Researcher: The target is the NAC domain of the Arabidopsis thaliana transcription factor JUNGBRUNNEN 1: PLPGFRFHPTDEELLGYYLRRKVENKTIKLELIKQIDIYKYDPWDLPRVSSVGEKEWYFFCMRGRKYRNSVRPNRVTGSGFWKATGIDKPVYSNLDCVGLKKSLVYYLGSAGKGTKTDWMMHEFRLPSTTKTDSPAQQAEVWTLCRIFKR

The starting nanobody, numbered sequentially along its chain, is: QVQLQESGGGLVQAGGSLRLSCTTSGFTFSRSIMSWFRQAPGEEREFVGEIIVNRGSTRYADSVKGRFTISRDNAKNTFYLQMNSLKTEDTAVYYCARGPPGLSGRNGPEYYDPWGQGTQVTVSS

Co-folded model of the target and the binder:
């Protein structure tokens, strides 16, 4: 990413183009959205890691299916944790659902005594009916995360 | 299969006009960002302008702003570059390319895929 770029995709573009191409292994020549383990970072450190963005930062995260043989993934970081503010909401392009969007807020501290911050995350994933022919791909689910400060 | 094909290039005198076309197939044109680039001999490909096809909104490099206009025809899956007040420095091979959605500003050629084969524009003095 270069100085002077503006990267402001819509929710439908994030799902229908960027996440879809990532899942299908259709690369563009330059990686605009980096893959990271987002829970290794506190939110205020994420802007320095990102390739693009000024007020919103974007990352791909790969994780295994939590319902296969493991406990639900923990969204804890060094300084705090991410907490969902509601259920997944569908994202549409025209009349077609192109994926799901989950909103989360970051809290400083530990569970039960966390202090709400202005850091927000949108977690995007493809619909559960998106088919893969590989059992390994079904065990690992890509998400796209948009990080921003309110 | 995804295809982009430029046409309309040629020789024109300085001050003249020329209209390029880029016909597309193999992808959803109406949901795309499409761009024109140009490359003079010995130089890197230079951004000329773009159109966000569904909105019709356009953006141009400073060197061509006010002289070049991008438009589209969704029924034909085609977009155009109208070049007016041509200068000898506009001489180049002109390419159309599909860009990544949501990316704007200074766009290097590395962000675009696929590309057309190009059409030569030569502006004589």
């Amino acid at each position: 990413p270069l100085p002077g770029f503006r990267f402001h995709p819509t929710d439908e573009e994030l799902l229908g183009y960027y996440l879809r191409r990532k899942v299908e292994n259709k690369t563009i020549k330059l990686e605009l959205i980096k893959q990271i383990d987002i829970y290794k970072y506190d939110p205020w450190d994420l802007p320095r890691v990102s390739s693009v963005g000024e007020k919103e930062w974007y990352f791909f995260c790969m994780r295994g299916r939590k319902y296969r043989n493991s406990v639900r993934p923990n969204r804890v970081t060094g300084s705090g944790f991410w907490k969902a503010t509601g259920i997944d909401k569908p994202v549409y392009s025209n009349l077609d659902c192109v994926g799901l969007k989950k909103s989360l807020v970051y809290y400083l501290g530990s569970a039960g005594k966390g202090t709400k911050t202005d850091w927000m995350m949108h977690e995007f994933r493809l619909p559960s009916t998106t088919k893969t022919d590989s059992p390994a791909q079904q065990a690992e689910v890509w998400t796209l995360c948009r990080i921003f400060k309110r | 299969q995804v295809q982009l094909q430029e046409s309309g290039g040629g020789l024109v005198q300085a001050g003249g006009s020329l209209r390029l076309s880029c016909t597309t197939s193999g992808f959803t044109f109406s949901r795309s960002i499409m761009s024109w680039f140009r490359q003079a001999p010995g130089e890197e490909r230079e951004f000329v302008g773009e159109i966000i096809v569904n909105r019709g909104s356009t953006r141009y490099a400073d060197s061509v702003k006010g002289r070049f206009t991008i438009s589209r025809d969704n029924a034909k899956n085609t977009f155009y570059l109208q070049m007016n007040s041509l200068k000898t420095e506009d001489t180049a091979v002109y390419y159309c390319a599909r860009g990544p959605p949501g990316l704007s500003g200074r766009n290097g050629p590395e962000y675009y895929d696929p590309w057309g084969q190009g059409t030569q524009v030569t502006v004589s003095s």

Modeller: Every structure and binding outcome here comes from computation rather than experiment.

Researcher: What does D113E, in the nanobody's CDR3 loop, do?

Modeller: Predicted affinity rises slightly, and E113 enters the working design. Like the aspartate, the longer glutamate only grazes target R21. Elsewhere, binder R31 gains a salt bridge with target E12, so the benefit may be indirect.

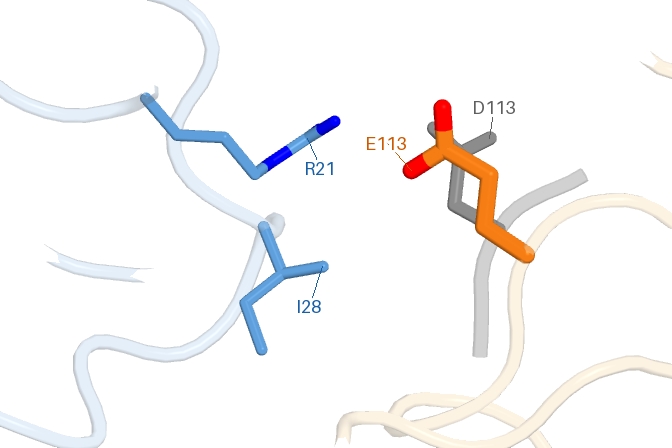
D113E with target R21 and I28, showing the old side chain in gray, the new one in orange and target residues in blue. Here and below, any dashes link polar atoms that lie close in one sampled model; the text goes by what most predictions agree on, which may be fewer bonds.

Researcher: And Y111F, also in CDR3?

Modeller: That is a poorer predicted binder, so Y111 stays. Tyrosine rests against target L30 and L32, whereas phenylalanine, lacking the hydroxyl, meets F5 and L30. Both sets of partners are hydrophobic, and the exchange doesn't clearly explain the loss.

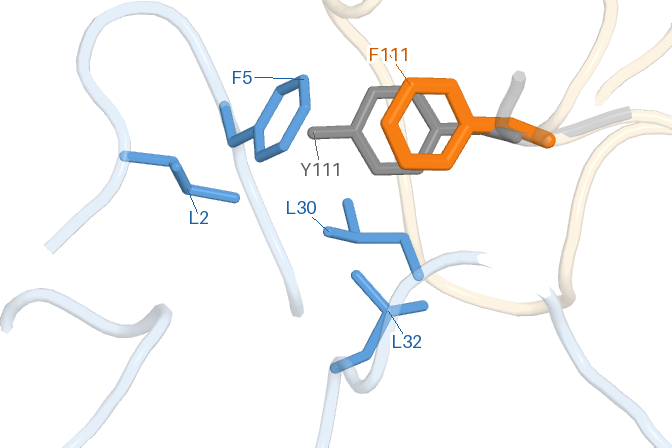
Y111F with target L2, F5, L30 and L32.

Researcher: How does N107L fare in the same loop?

Modeller: Predicted affinity is about the same, and the replacement is not kept. Asparagine has no consistent target contact, while the nonpolar leucine reaches target F5. Binder R31 and R98 gain contacts with target E12 and Y17 respectively, but binder Y111 loses target L32. These changes may offset one another.

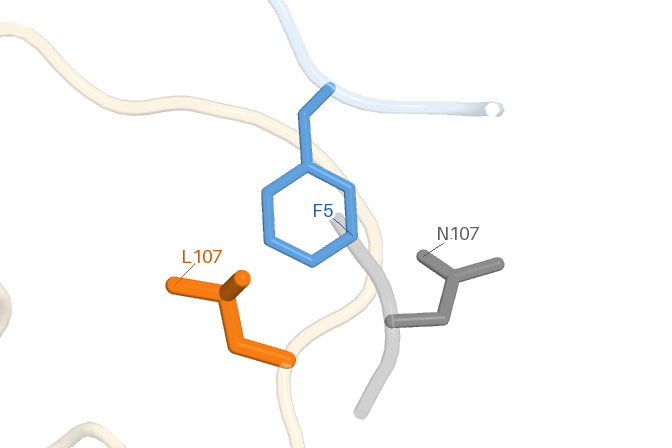
N107L with target F5.

Researcher: What about L103V, in the middle of CDR3?

Modeller: Predicted affinity falls sharply, and the working design keeps L103. Leucine nestles against target F5, F7 and L32; with valine, the nanobody cannot be placed reliably. The shorter, beta-branched side chain may fit that hydrophobic patch poorly with the loop as it stands.

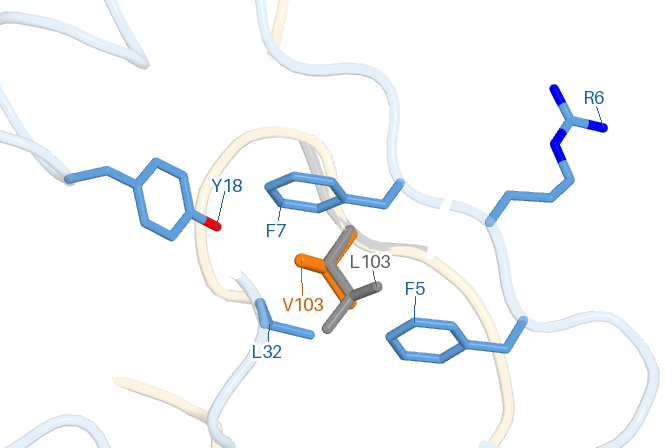
L103V with target F5, R6, F7, Y18 and L32.

Researcher: And S104V, next door?

Modeller: Predicted binding hardly changes, so S104 stays. Serine and valine both form a backbone-to-backbone hydrogen bond with target R6. That bond needs no side-chain hydroxyl, which probably explains the tolerance.

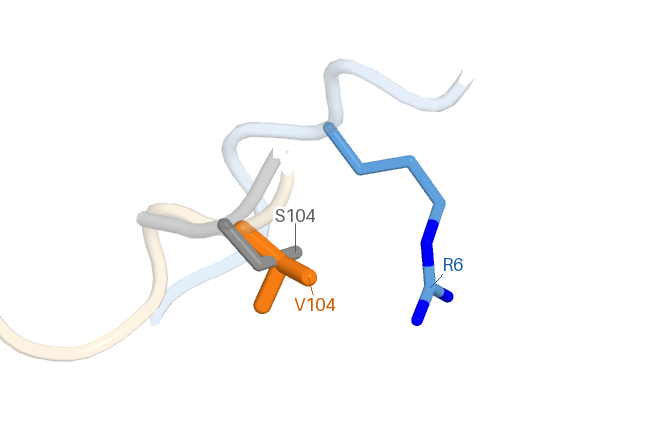
S104V with target R6.

Researcher: What happens with L103V/N107L/Y111F together?

Modeller: The combination is predicted to strengthen binding, and it becomes the working design. V103 keeps leucine's contacts with target F5 and F7 but loses L32. F111 covers target L30 and L32 as tyrosine does, and L107, like asparagine, has no stable partner. Binder P100 gains target Y17 and Y18, and binder R98 also meets Y17.

None of these replacements helps alone, so their effects appear to depend on one another, perhaps through the way the loop settles against the target.

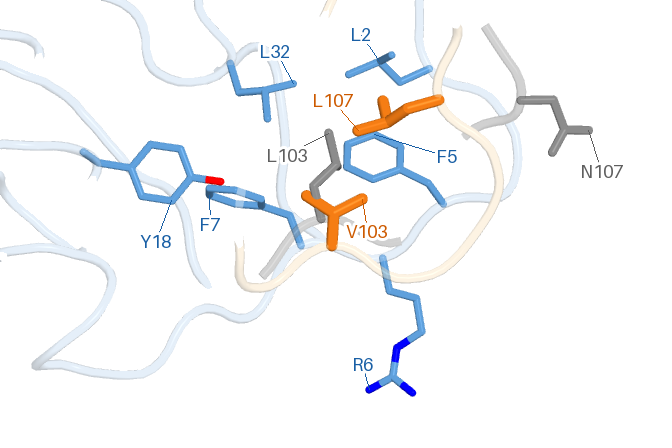
L103V and N107L with target residues including F5, F7, Y18 and L32.

Researcher: Building on that, how does the CDR3 trial S104T/G105A/F111D do?

Modeller: It is a far poorer predicted binder and is dropped. No dependable pose emerges, so the new contacts are unknown. Aspartate would put a charge where F111 meets target L30 and L32, a plausible penalty. Alanine could also restrict the loop at G105, which has no steady partner, and threonine adds branching beside the backbone bond to target R6. The trial cannot separate these effects.

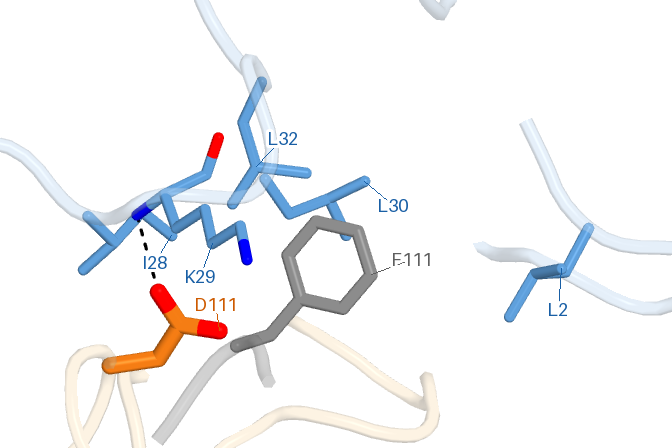
F111D with target L2, I28, K29, L30 and L32.

Researcher: What of P101Y/F111L/E113Y, again in CDR3?

Modeller: Predicted affinity drops steeply, leaving the working design unchanged. There, P101 sits against target E13, Y17 and Y18, its backbone hydrogen-bonded to Y18, and E113 now forms a salt bridge with target R21. The variant's placement is too uncertain to read. Losing proline's rigidity, the aromatic ring beside the target leucines or the negative charge could each contribute.

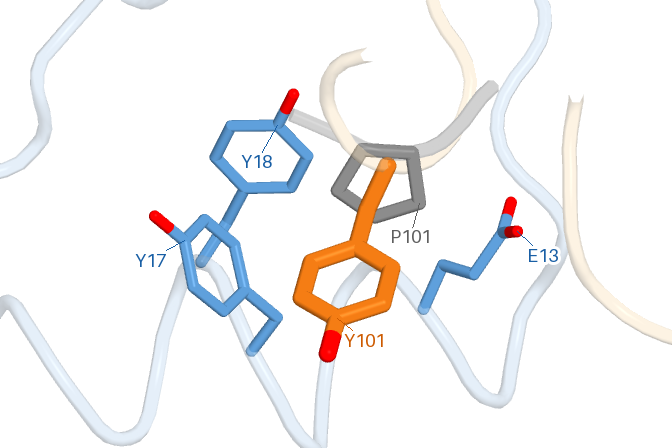
P101Y with target E13, Y17 and Y18.

Researcher: And R98M/P101H/S104M, in that loop too?

Modeller: These are predicted to weaken binding greatly, and none is kept. They alter R98 beside target Y17, P101 against the same helix, and S104 opposite target R6. With no trustworthy pose to compare, I can only suspect that losing proline disturbs the loop's shape; either methionine might also matter.

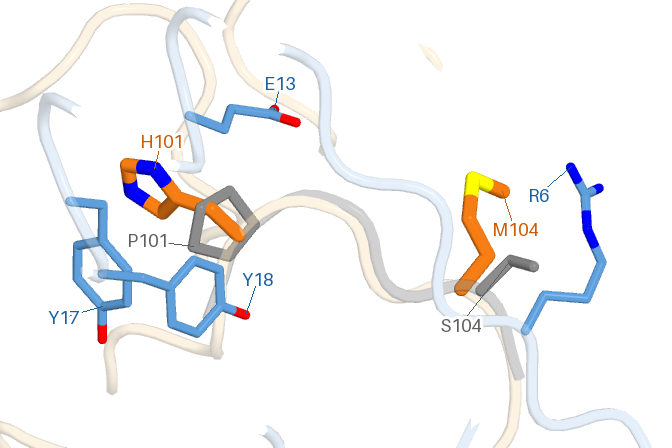
P101H and S104M with target R6, E13, Y17 and Y18.

Researcher: What comes of R31S/R98Y/P101M, which brings in CDR1?

Modeller: Predicted affinity falls a long way, so the working design stands. M101 retains proline's contacts, but the pose shifts. Position 31 exchanges its hydrogen bond to target S93 for bonding with E13, and binder F29 gains target E12, E13 and G16. Meanwhile, position 98 loses target Y17, binder P100 loses Y17 and Y18, and binder E110 leaves target L30. The new contacts apparently fail to compensate, though no single replacement can be blamed.

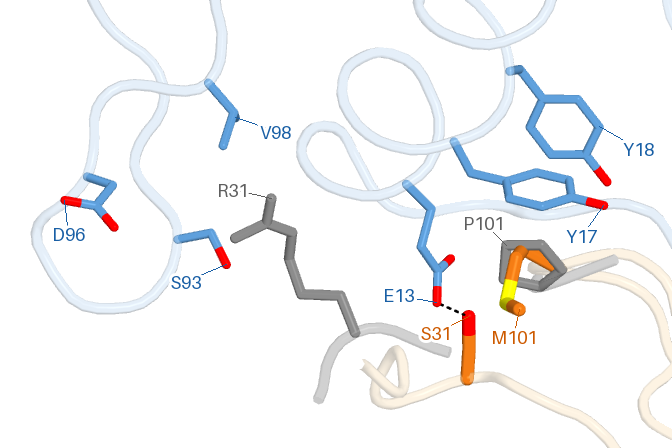
P101M and R31S with target residues including E13, Y17, Y18 and S93.

Researcher: How about N54S, in CDR2?

Modeller: Predicted affinity is essentially level, and N54 stays. Neither small polar side chain engages the target consistently, which probably makes the swap unimportant.

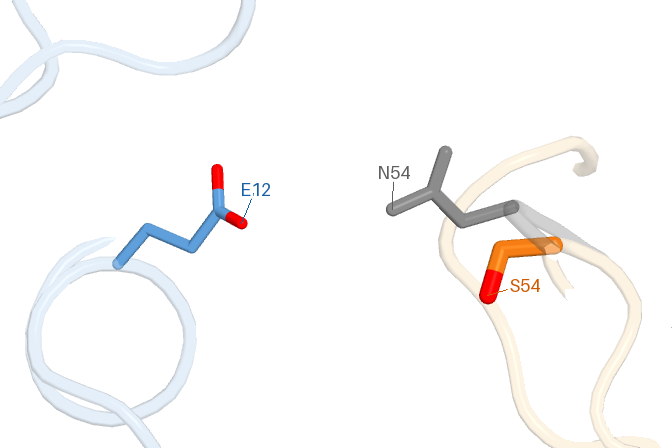
N54S with target E12.

Researcher: And P109A, back in CDR3?

Modeller: It is about as good a predicted binder, and it is not adopted. Neither residue holds a target contact, although binder T28 gains a hydrogen bond to target N94. The loop seems not to need this proline's rigidity.

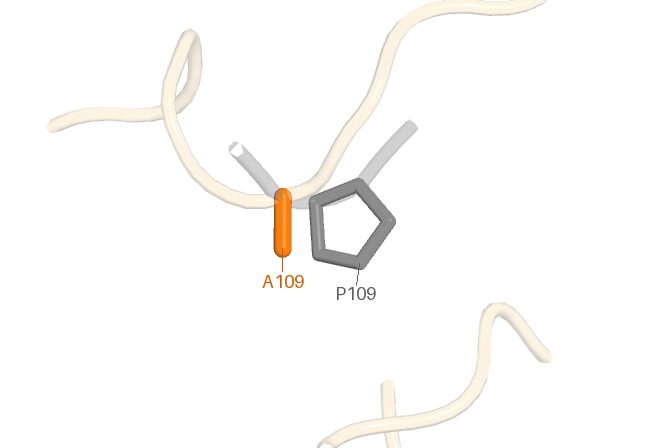
P109A, with no target residue close enough to draw.

Researcher: What does G99L/L107R/E113D do in CDR3?

Modeller: It is predicted to weaken binding slightly and is set aside. L99 loses glycine's faint contact with target Y17, while R107 brushes target F5 where leucine has no steady partner. The shorter D113 lies against target K29, giving up the R21 salt bridge, which may be a cost. Binder R106 gains a backbone hydrogen bond with target G4, but binder R98 and P100 leave the target tyrosines.

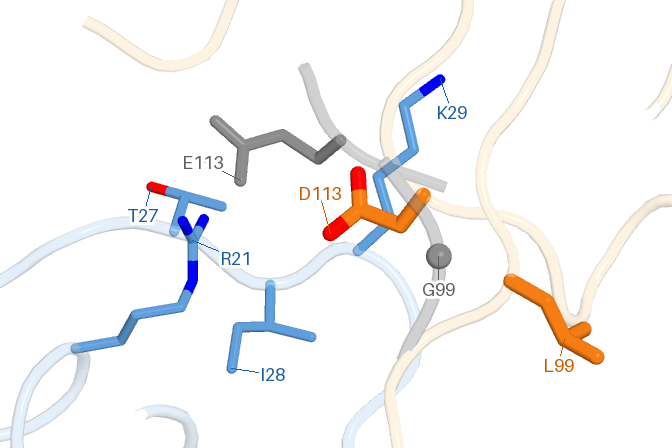
E113D and G99L with target R21, T27, I28 and K29.

Researcher: And N54K/P101D/L107W, across CDR2 and CDR3?

Modeller: The result is a much poorer predicted binder, with no reliable placement, and it is discarded. N54 and L107 lack stable contacts in the working design, whereas aspartate at 101 would bring a negative charge near target E13 and remove the proline ring beside Y17 and Y18. That is a plausible cause, although the lysine or bulky tryptophan could contribute.

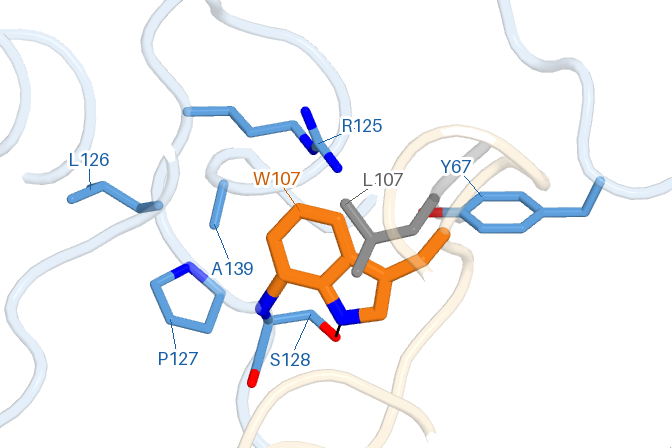
L107W, with the old binder laid onto the new pose and target residues including Y67, R125, L126 and P127.

Researcher: How does G99M/G102I/V103Y fare, all within CDR3?

Modeller: Predicted affinity falls heavily, and nothing carries forward. In the working design, G99 skims target Y17, G102 pairs backbones with target H8, and V103 meets target F5 and F7. Each replacement adds bulk, so crowding or backbone strain is conceivable, but the new pose is too doubtful to tell.

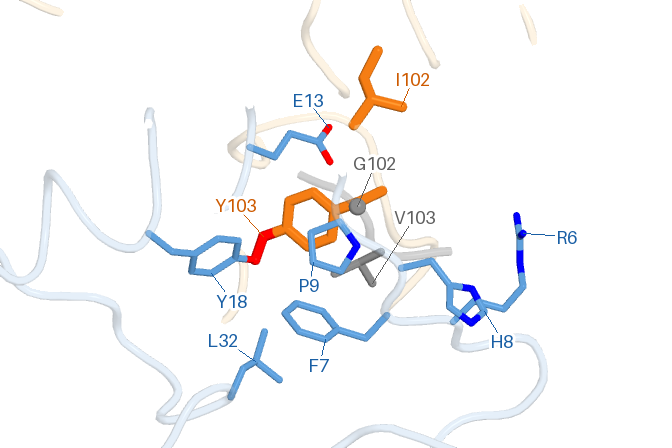
V103Y and G102I with target residues including F7, H8, Y18 and L32.

Researcher: What about G99L by itself?

Modeller: That is a better predicted binder, and it becomes the working design. Leucine gives up glycine's light touch on target Y17 without finding a steady partner. Binder R98 and P100 lose the target tyrosines, while binder F111 gains target F5. The contacts don't readily explain the gain; leucine may act through loop shape. This also suggests that L107R, E113D or both account for the loss when they accompany it.

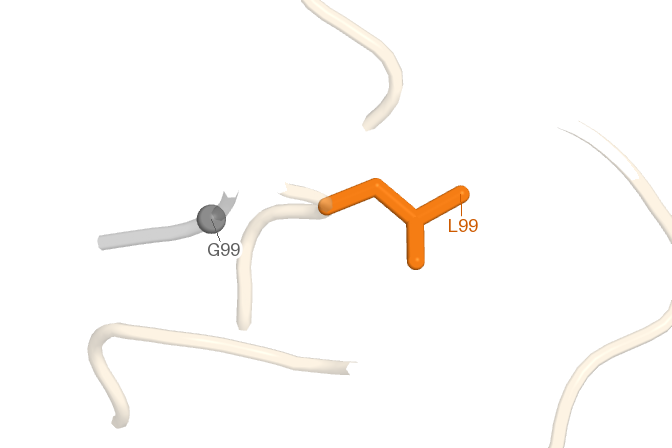
G99L, with no target residue near enough to show.

Researcher: Which design comes out best overall?

Modeller: The one carrying G99L/L103V/N107L/Y111F/D113E. Its predicted affinity is far above the starting nanobody's, though its modelled interface is only moderately confident. Its sequence is: QVQLQESGGGLVQAGGSLRLSCTTSGFTFSRSIMSWFRQAPGEEREFVGEIIVNRGSTRYADSVKGRFTISRDNAKNTFYLQMNSLKTEDTAVYYCARLPPGVSGRLGPEFYEPWGQGTQVTVSS

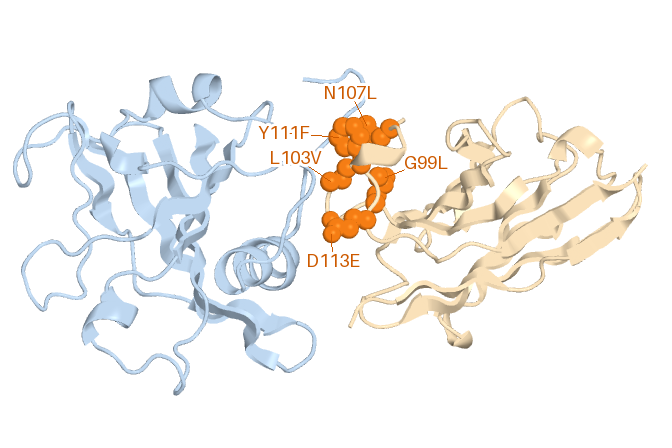
The whole final complex, with the target pale blue, the binder pale orange and side chains that differ from the start as orange spheres.

Researcher: So what does this target want from a binder?

Modeller: The predictions favor a CDR3 that combines backbone pairing with hydrophobic contact. Binder G102 and S104 hydrogen-bond to the backbone of target H8 and R6, and position 104 also tolerates valine. Binder V103 meets target F5 and F7, L107 meets F5, and aromatic F111 covers L2, F5 and L30. Those nonpolar replacements are favored as a set. Leucine is also favored at 99, apparently indirectly.

Binder P101 lies against target E13 and Y17 and hydrogen-bonds to Y18. Proline is the safest choice there: every trial replacing it sharply lowers predicted affinity, although each includes other changes. Complementary charges complete the modelled interface, with binder R31 pairing with target E13 and binder E113 with target R21.

The predictions argue against L103V or Y111F alone and, more tentatively, against negative charge at 101 or 111 and extra bulk at 102 and 103. They favor judging this loop as a whole, because a replacement's value can depend on its neighbours.